# A nanobody against a Sporosarcina DUF2577 protein

Our target is a DUF2577 domain-containing protein from an unclassified Sporosarcina, or possibly one domain of it: MQLGKEVQNEGDAYSKMAKFIRKQGRNETSTMTFGRIVSAPPEIEMKVDHDDEVYDKGDIYIAERLTAHKRRADITGLVIASPMTANGLGPHTHKLESISLKEAEIFYLDELKEGDRVLVEWDEDNMKFIIIDRVVSYK

Our starting nanobody is: EVQLQASGGGLVQAGGSLRLSCAASRSLERFRLTGWYRQAPGKQRELVASIRFSGKIRYPDSVKGRFAISRDNAENTVYLQMNSLKPEDTAVYYCNTKFGLGEEFWGQGTQVTVSS

The site combines an acidic stretch, target Asp51 to Asp59, with a greasier patch around target Trp122, Met127 and Phe129, and a neighbouring segment, target Ser30 to Thr33. Numbering is sequential along each chain, and residues belong to the nanobody unless marked as the target's.

All the structures and binding effects here are computed, not measured. Each step modifies the baseline, our best design so far, and is compared with it.

## The contacts of CDR2 and CDR3

We begin with Arg58 to Lys and Leu101 to Ile. Arg58 forms a salt bridge with target Glu53 and a hydrogen bond to target Asp52's backbone; Leu101 lies against target Thr31, Met32, Thr33 and Trp122. Predicted binding is essentially unchanged, so the baseline stays. Lysine keeps only the backbone bond, while isoleucine trades target Met32 for Ser30. Preserving charge and greasiness may be enough here.

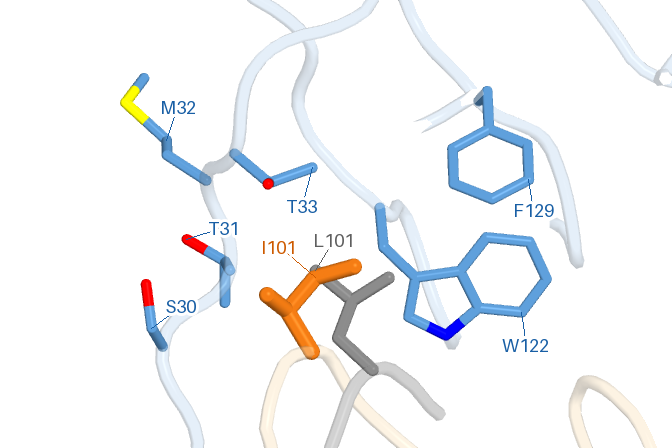
Leu101 to Ile near target Ser30 to Thr33 and Trp122, with the old side chain gray, the new one orange and target residues blue. Dashes in these pictures mark polar contacts in a single prediction; the text follows the consensus of the predictions, so the two can differ.

Next come Phe53 to Met and Gly100 to Met. Phe53 rests against target Tyr55, Asp59, Trp122 and Met127, and Gly100 grazes target Trp122. The pair is predicted to weaken binding severely, and we discard it. No reliable binding arrangement emerges. Losing the flat ring could be responsible, but so could the added methionine at 100.

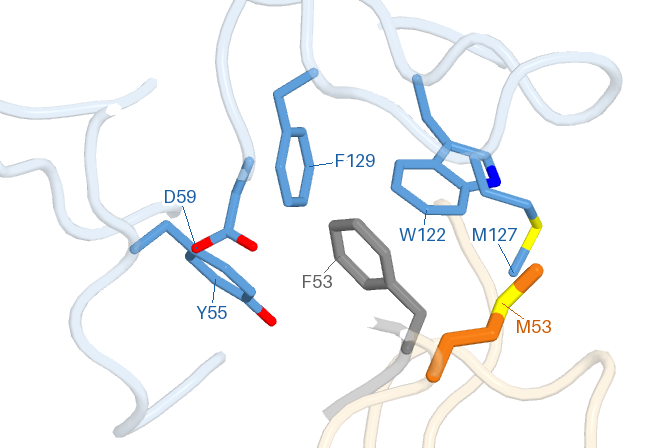
Phe53 to Met, overlaid on the earlier pose, with target Tyr55, Asp59, Trp122 and Met127.

Now take Arg52 to Asn with Arg58 to Lys. Arg52 forms salt bridges with target Glu53, Asp56 and Asp59, beside Arg58's bridge to target Glu53. The predicted effect is negative, and the baseline stands. Asparagine only brushes target Asp59, while lysine touches target Glu53 without bridging it. Since Lys58 was tolerated earlier, the lost charge at 52 is the likelier cause.

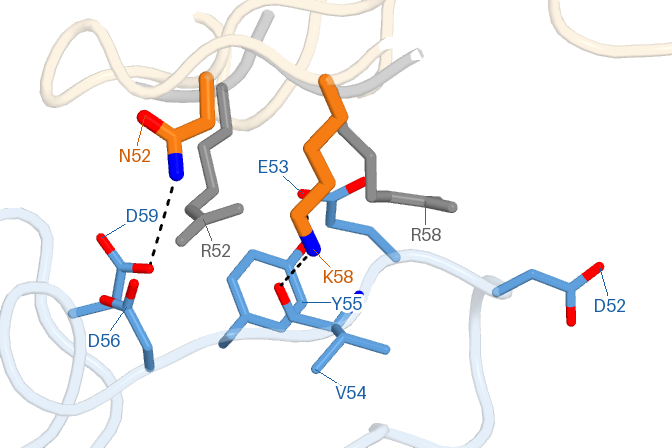
Arg52 to Asn and Arg58 to Lys along target Asp52 to Asp56 and Asp59.

## CDR1, CDR2 and the greasy patch

This step combines Phe31 to Tyr, Arg32 to Ser and Arg58 to Gly. Phe31 skims target Met127, and Arg58 pairs with target Glu53. Arg32 bridges to target Asp51, hydrogen-bonds to target Tyr55 and leans on target Trp122 and Phe129. The variant is predicted to bind far worse and is dropped. The model cannot place it with confidence, plausibly because both arginines have left an acidic site.

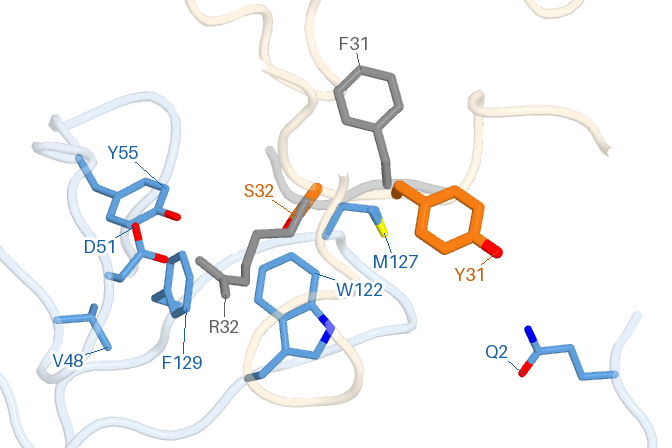
Arg32 to Ser and Phe31 to Tyr near target Asp51, Tyr55, Trp122, Met127 and Phe129.

Consider Leu33 to Val, Phe53 to Tyr and Lys56 to Arg. Leu33 touches target Glu53, Phe53 sits in the greasy patch, and Lys56 pairs with target Asp56. The modelled interface improves, giving us a new baseline. Valine keeps its contact, tyrosine retains only target Met127, and arginine adds close contact with target Asp56 and Gly58 to the salt bridge. Framework Tyr37 also gains a hydrogen bond to target Asp52. A snugger fit along the acidic stretch may explain the gain.

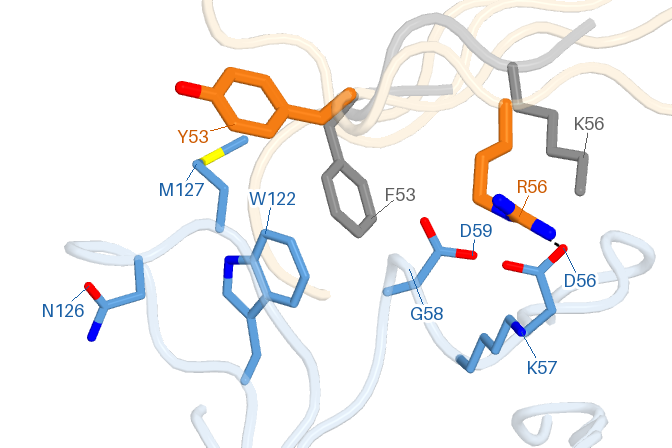
Phe53 to Tyr and Lys56 to Arg with target Asp56 to Asp59, Trp122 and Met127.

Then we try Arg30 to Ile and Tyr53 to Trp. Both old residues contact target Met127, and Arg30 also hydrogen-bonds to target Glu124's backbone. This is expected to hurt, so we keep the baseline. Tryptophan still meets target Met127, but isoleucine hardly reaches it and has no side-chain donor for the backbone bond. That loss, or the larger ring, may be the cost.

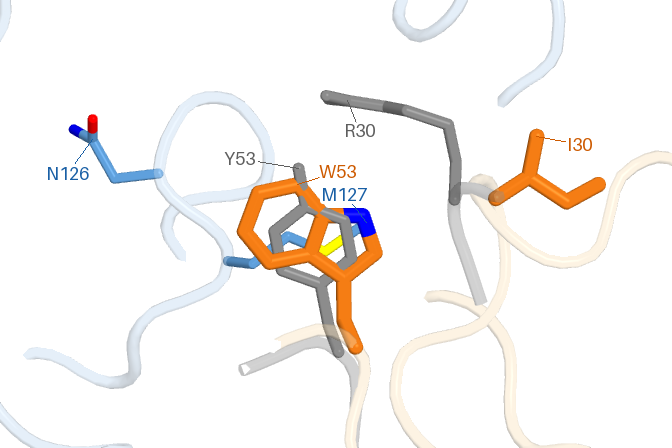
Arg30 to Ile and Tyr53 to Trp beside target Asn126 and Met127, with the old binder overlaid on the new pose.

## CDR3 and the rim of the interface

We turn to Ile57 to Pro and Gly102 to Tyr, where neither old residue consistently touches the target. Together they are predicted to strengthen binding, and both carry forward. Tyr102 lies against target Ser30 and hydrogen-bonds to target Met32's backbone, while proline makes no lasting contact. The added contact could help, as could a stiffer CDR2.

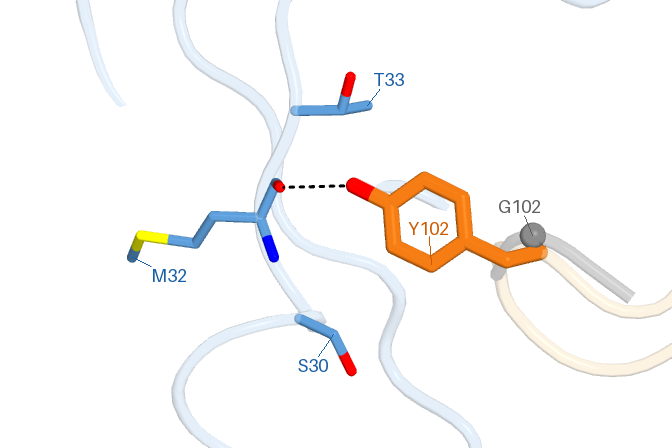
Gly102 to Tyr beside target Ser30, Met32 and Thr33.

What about Gly100 to Tyr with Leu101 to Tyr? Gly100 lightly touches target Trp122 and Glu124; Leu101 nestles among target Thr31 to Thr33, Trp122 and Phe129. The modelled interface deteriorates, and we keep neither. The tyrosines hydrogen-bond to target Glu124 and Thr33 respectively, but position 101 loses target Met32, Trp122 and Phe129. Exposed hydrogen bonds probably repay that hydrophobic loss poorly.

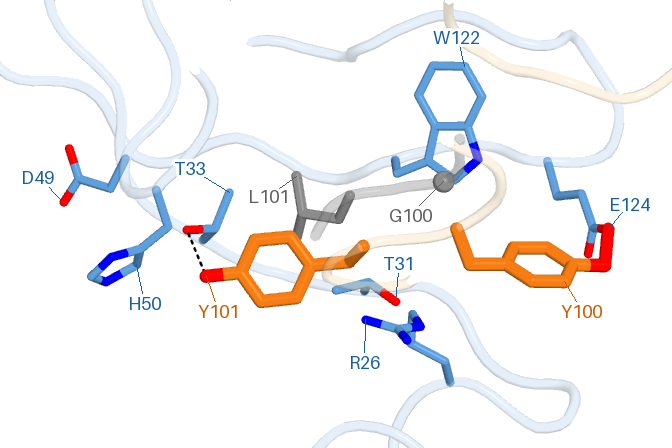
Gly100 to Tyr and Leu101 to Tyr near target Thr31, Thr33, Trp122 and Glu124.

In CDR1 we make Leu28 to Asn and Thr34 to Met, at positions with no persistent target contact. The predicted effect is positive, and this becomes the baseline. Neither new residue engages the target, so the contacts do not explain the gain; an effect on loop shape is possible.

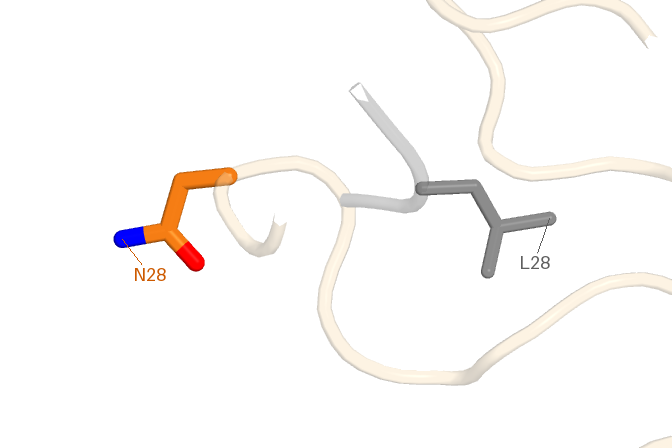
Leu28 to Asn, with the old binder overlaid on the new pose and no target residue close enough to draw.

## The acidic stretch and its surroundings

Now we pair Phe31 to Leu with Arg58 to Tyr. Phe31 grazes target Met127, while Arg58 lies along target Glu53 and Val54, with its salt bridge and backbone bond intact. Binding is predicted to weaken sharply, so the baseline holds. Leucine keeps the faint contact, but tyrosine disengages and Arg52 loses its bridge to target Asp56. This suggests that position 58 needs a positive charge.

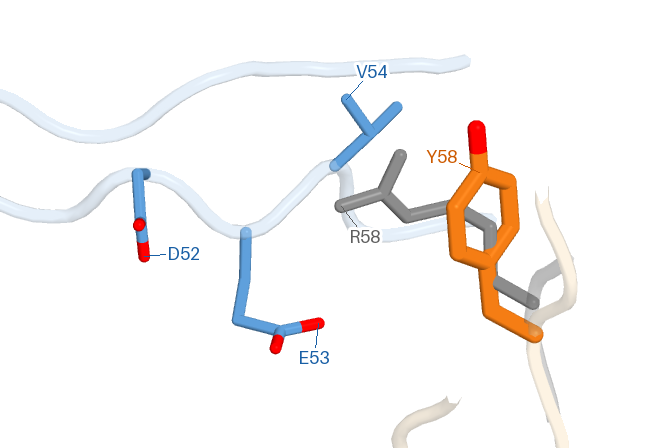
Arg58 to Tyr facing target Asp52, Glu53 and Val54.

Phe31 to Met and Gly100 to Leu alter residues that just reach target Met127 and Trp122, respectively. The predicted effect is neutral, and we keep the baseline. Methionine skims target Met127, and leucine skims target Glu124. Both positions seem peripheral, so bulk at 100 need not itself be harmful.

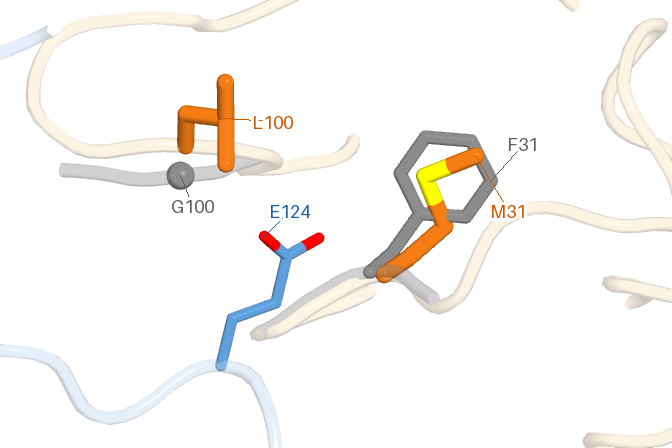
Gly100 to Leu and Phe31 to Met with target Glu124, the old binder overlaid on the new pose.

Next are Val33 to Trp and Lys98 to Asp. Val33 sits against target Glu53 and Tyr55; Lys98 touches target Asp51 and forms a salt bridge with target Asp52. This design is predicted to bind worse and is set aside. Tryptophan hydrogen-bonds to target Asp51, but aspartate loses contact and the nanobody repositions. Charge repulsion and crowding are both plausible causes.

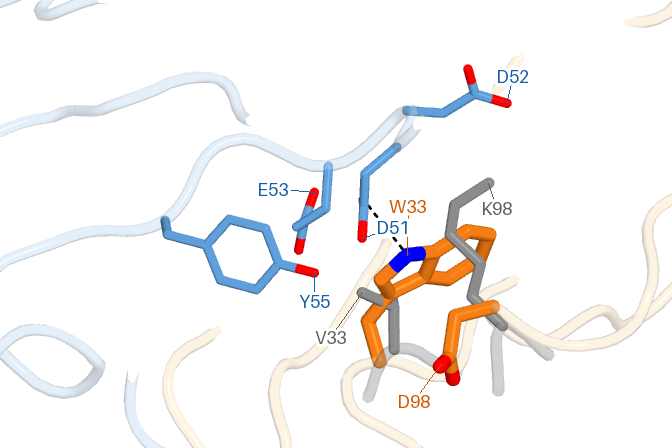
Val33 to Trp and Lys98 to Asp near target Asp51 to Glu53 and Tyr55, with the old binder overlaid on the new pose.

Take Val33 to Asn with Arg52 to Leu. Both old residues touch target Glu53 and Tyr55, and Arg52 carries its network of salt bridges. The changes are expected to hurt badly, and the baseline remains. Asparagine hydrogen-bonds to target Tyr55; leucine still touches target Tyr55 and Asp59 but cannot form salt bridges. Once again, charge at 52 appears important.

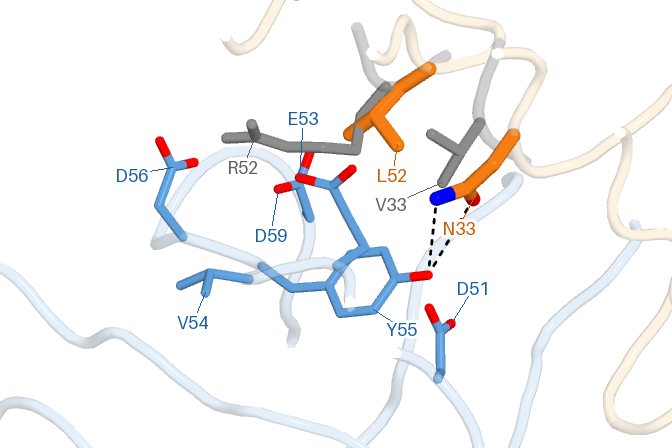
Arg52 to Leu and Val33 to Asn facing target Glu53, Tyr55, Asp56 and Asp59.

We move to Phe99 to Lys and Tyr102 to Asn. In this baseline, Phe99 only brushes target Glu124, and Tyr102 only brushes target Met32 and Thr33. Predicted binding holds level, so the baseline stays. Neither replacement maintains a contact, which suggests that Tyr102's ring is dispensable here, despite arriving with an earlier gain.

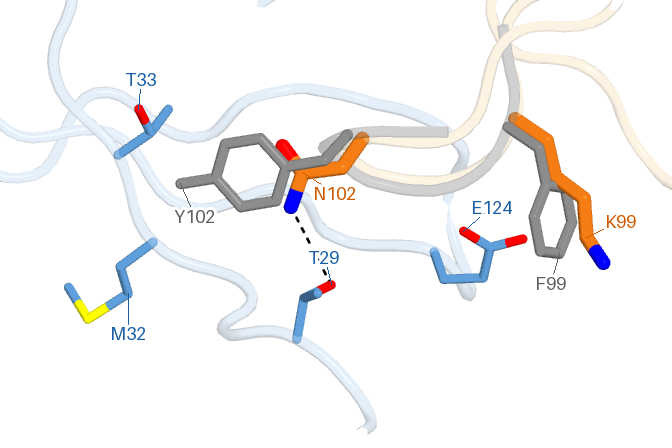
Tyr102 to Asn and Phe99 to Lys near target Met32, Thr33 and Glu124.

Now consider Glu29 to Ile and Arg56 to Lys. Glu29 has no regular target partner, while Arg56 bridges to target Asp56 and rests against target Gly58. The modelled interface deteriorates, and we drop the pair. Isoleucine stays clear of the target, lysine keeps only the salt bridge, and Arg30 loses its contacts as the nanobody moves. Arginine's broader tip may fit better, though the change at 29 could equally have disturbed its neighbour.

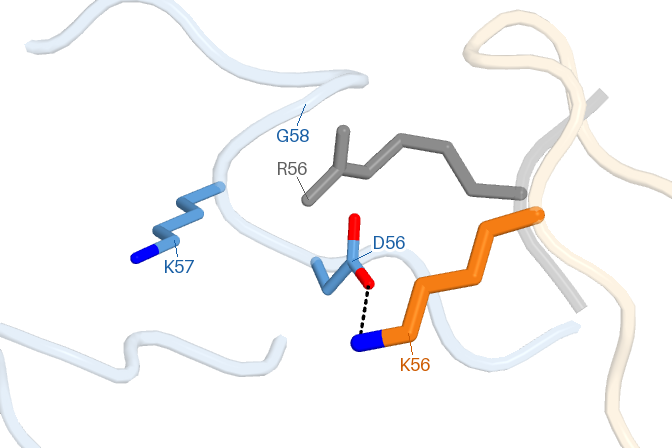
Arg56 to Lys beside target Asp56, Lys57 and Gly58.

## What this target wants

The best design carries Asn28, Val33, Met34, Tyr53, Arg56, Pro57 and Tyr102. It has a confidently modelled interface and is predicted to bind far better than the start: EVQLQASGGGLVQAGGSLRLSCAASRSNERFRVMGWYRQAPGKQRELVASIRYSGRPRYPDSVKGRFAISRDNAENTVYLQMNSLKPEDTAVYYCNTKFGLYEEFWGQGTQVTVSS

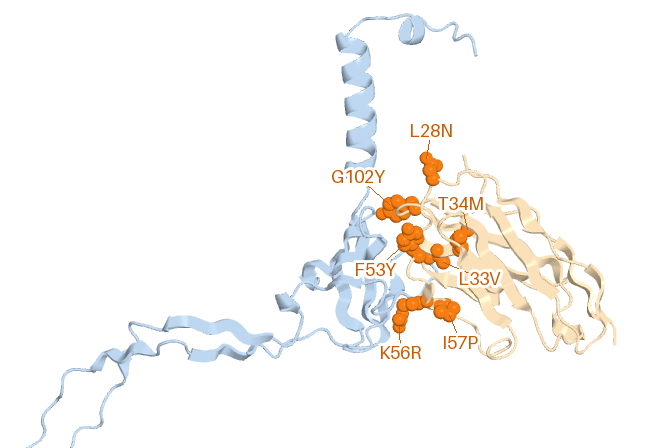
The final complex, with the target pale blue, the binder pale orange and the changed side chains as orange spheres.

The predictions favor positive charge along the acidic stretch: arginine at 32, 52 and 56, arginine or possibly lysine at 58, and lysine at 98. Ser50, Ser54 and Tyr37 supply supporting hydrogen bonds. Around the greasy patch, they favor Arg30 reaching the target backbone, tyrosine or phenylalanine at 53, and leucine or isoleucine at 101. A compact hydrophobic residue suits 33.

Because changes came in groups, these individual preferences are inferences. The predictions argue against neutralizing the arginines, placing an acid at 98, or putting bulky rings at 33 or 101, even when they bring new hydrogen bonds.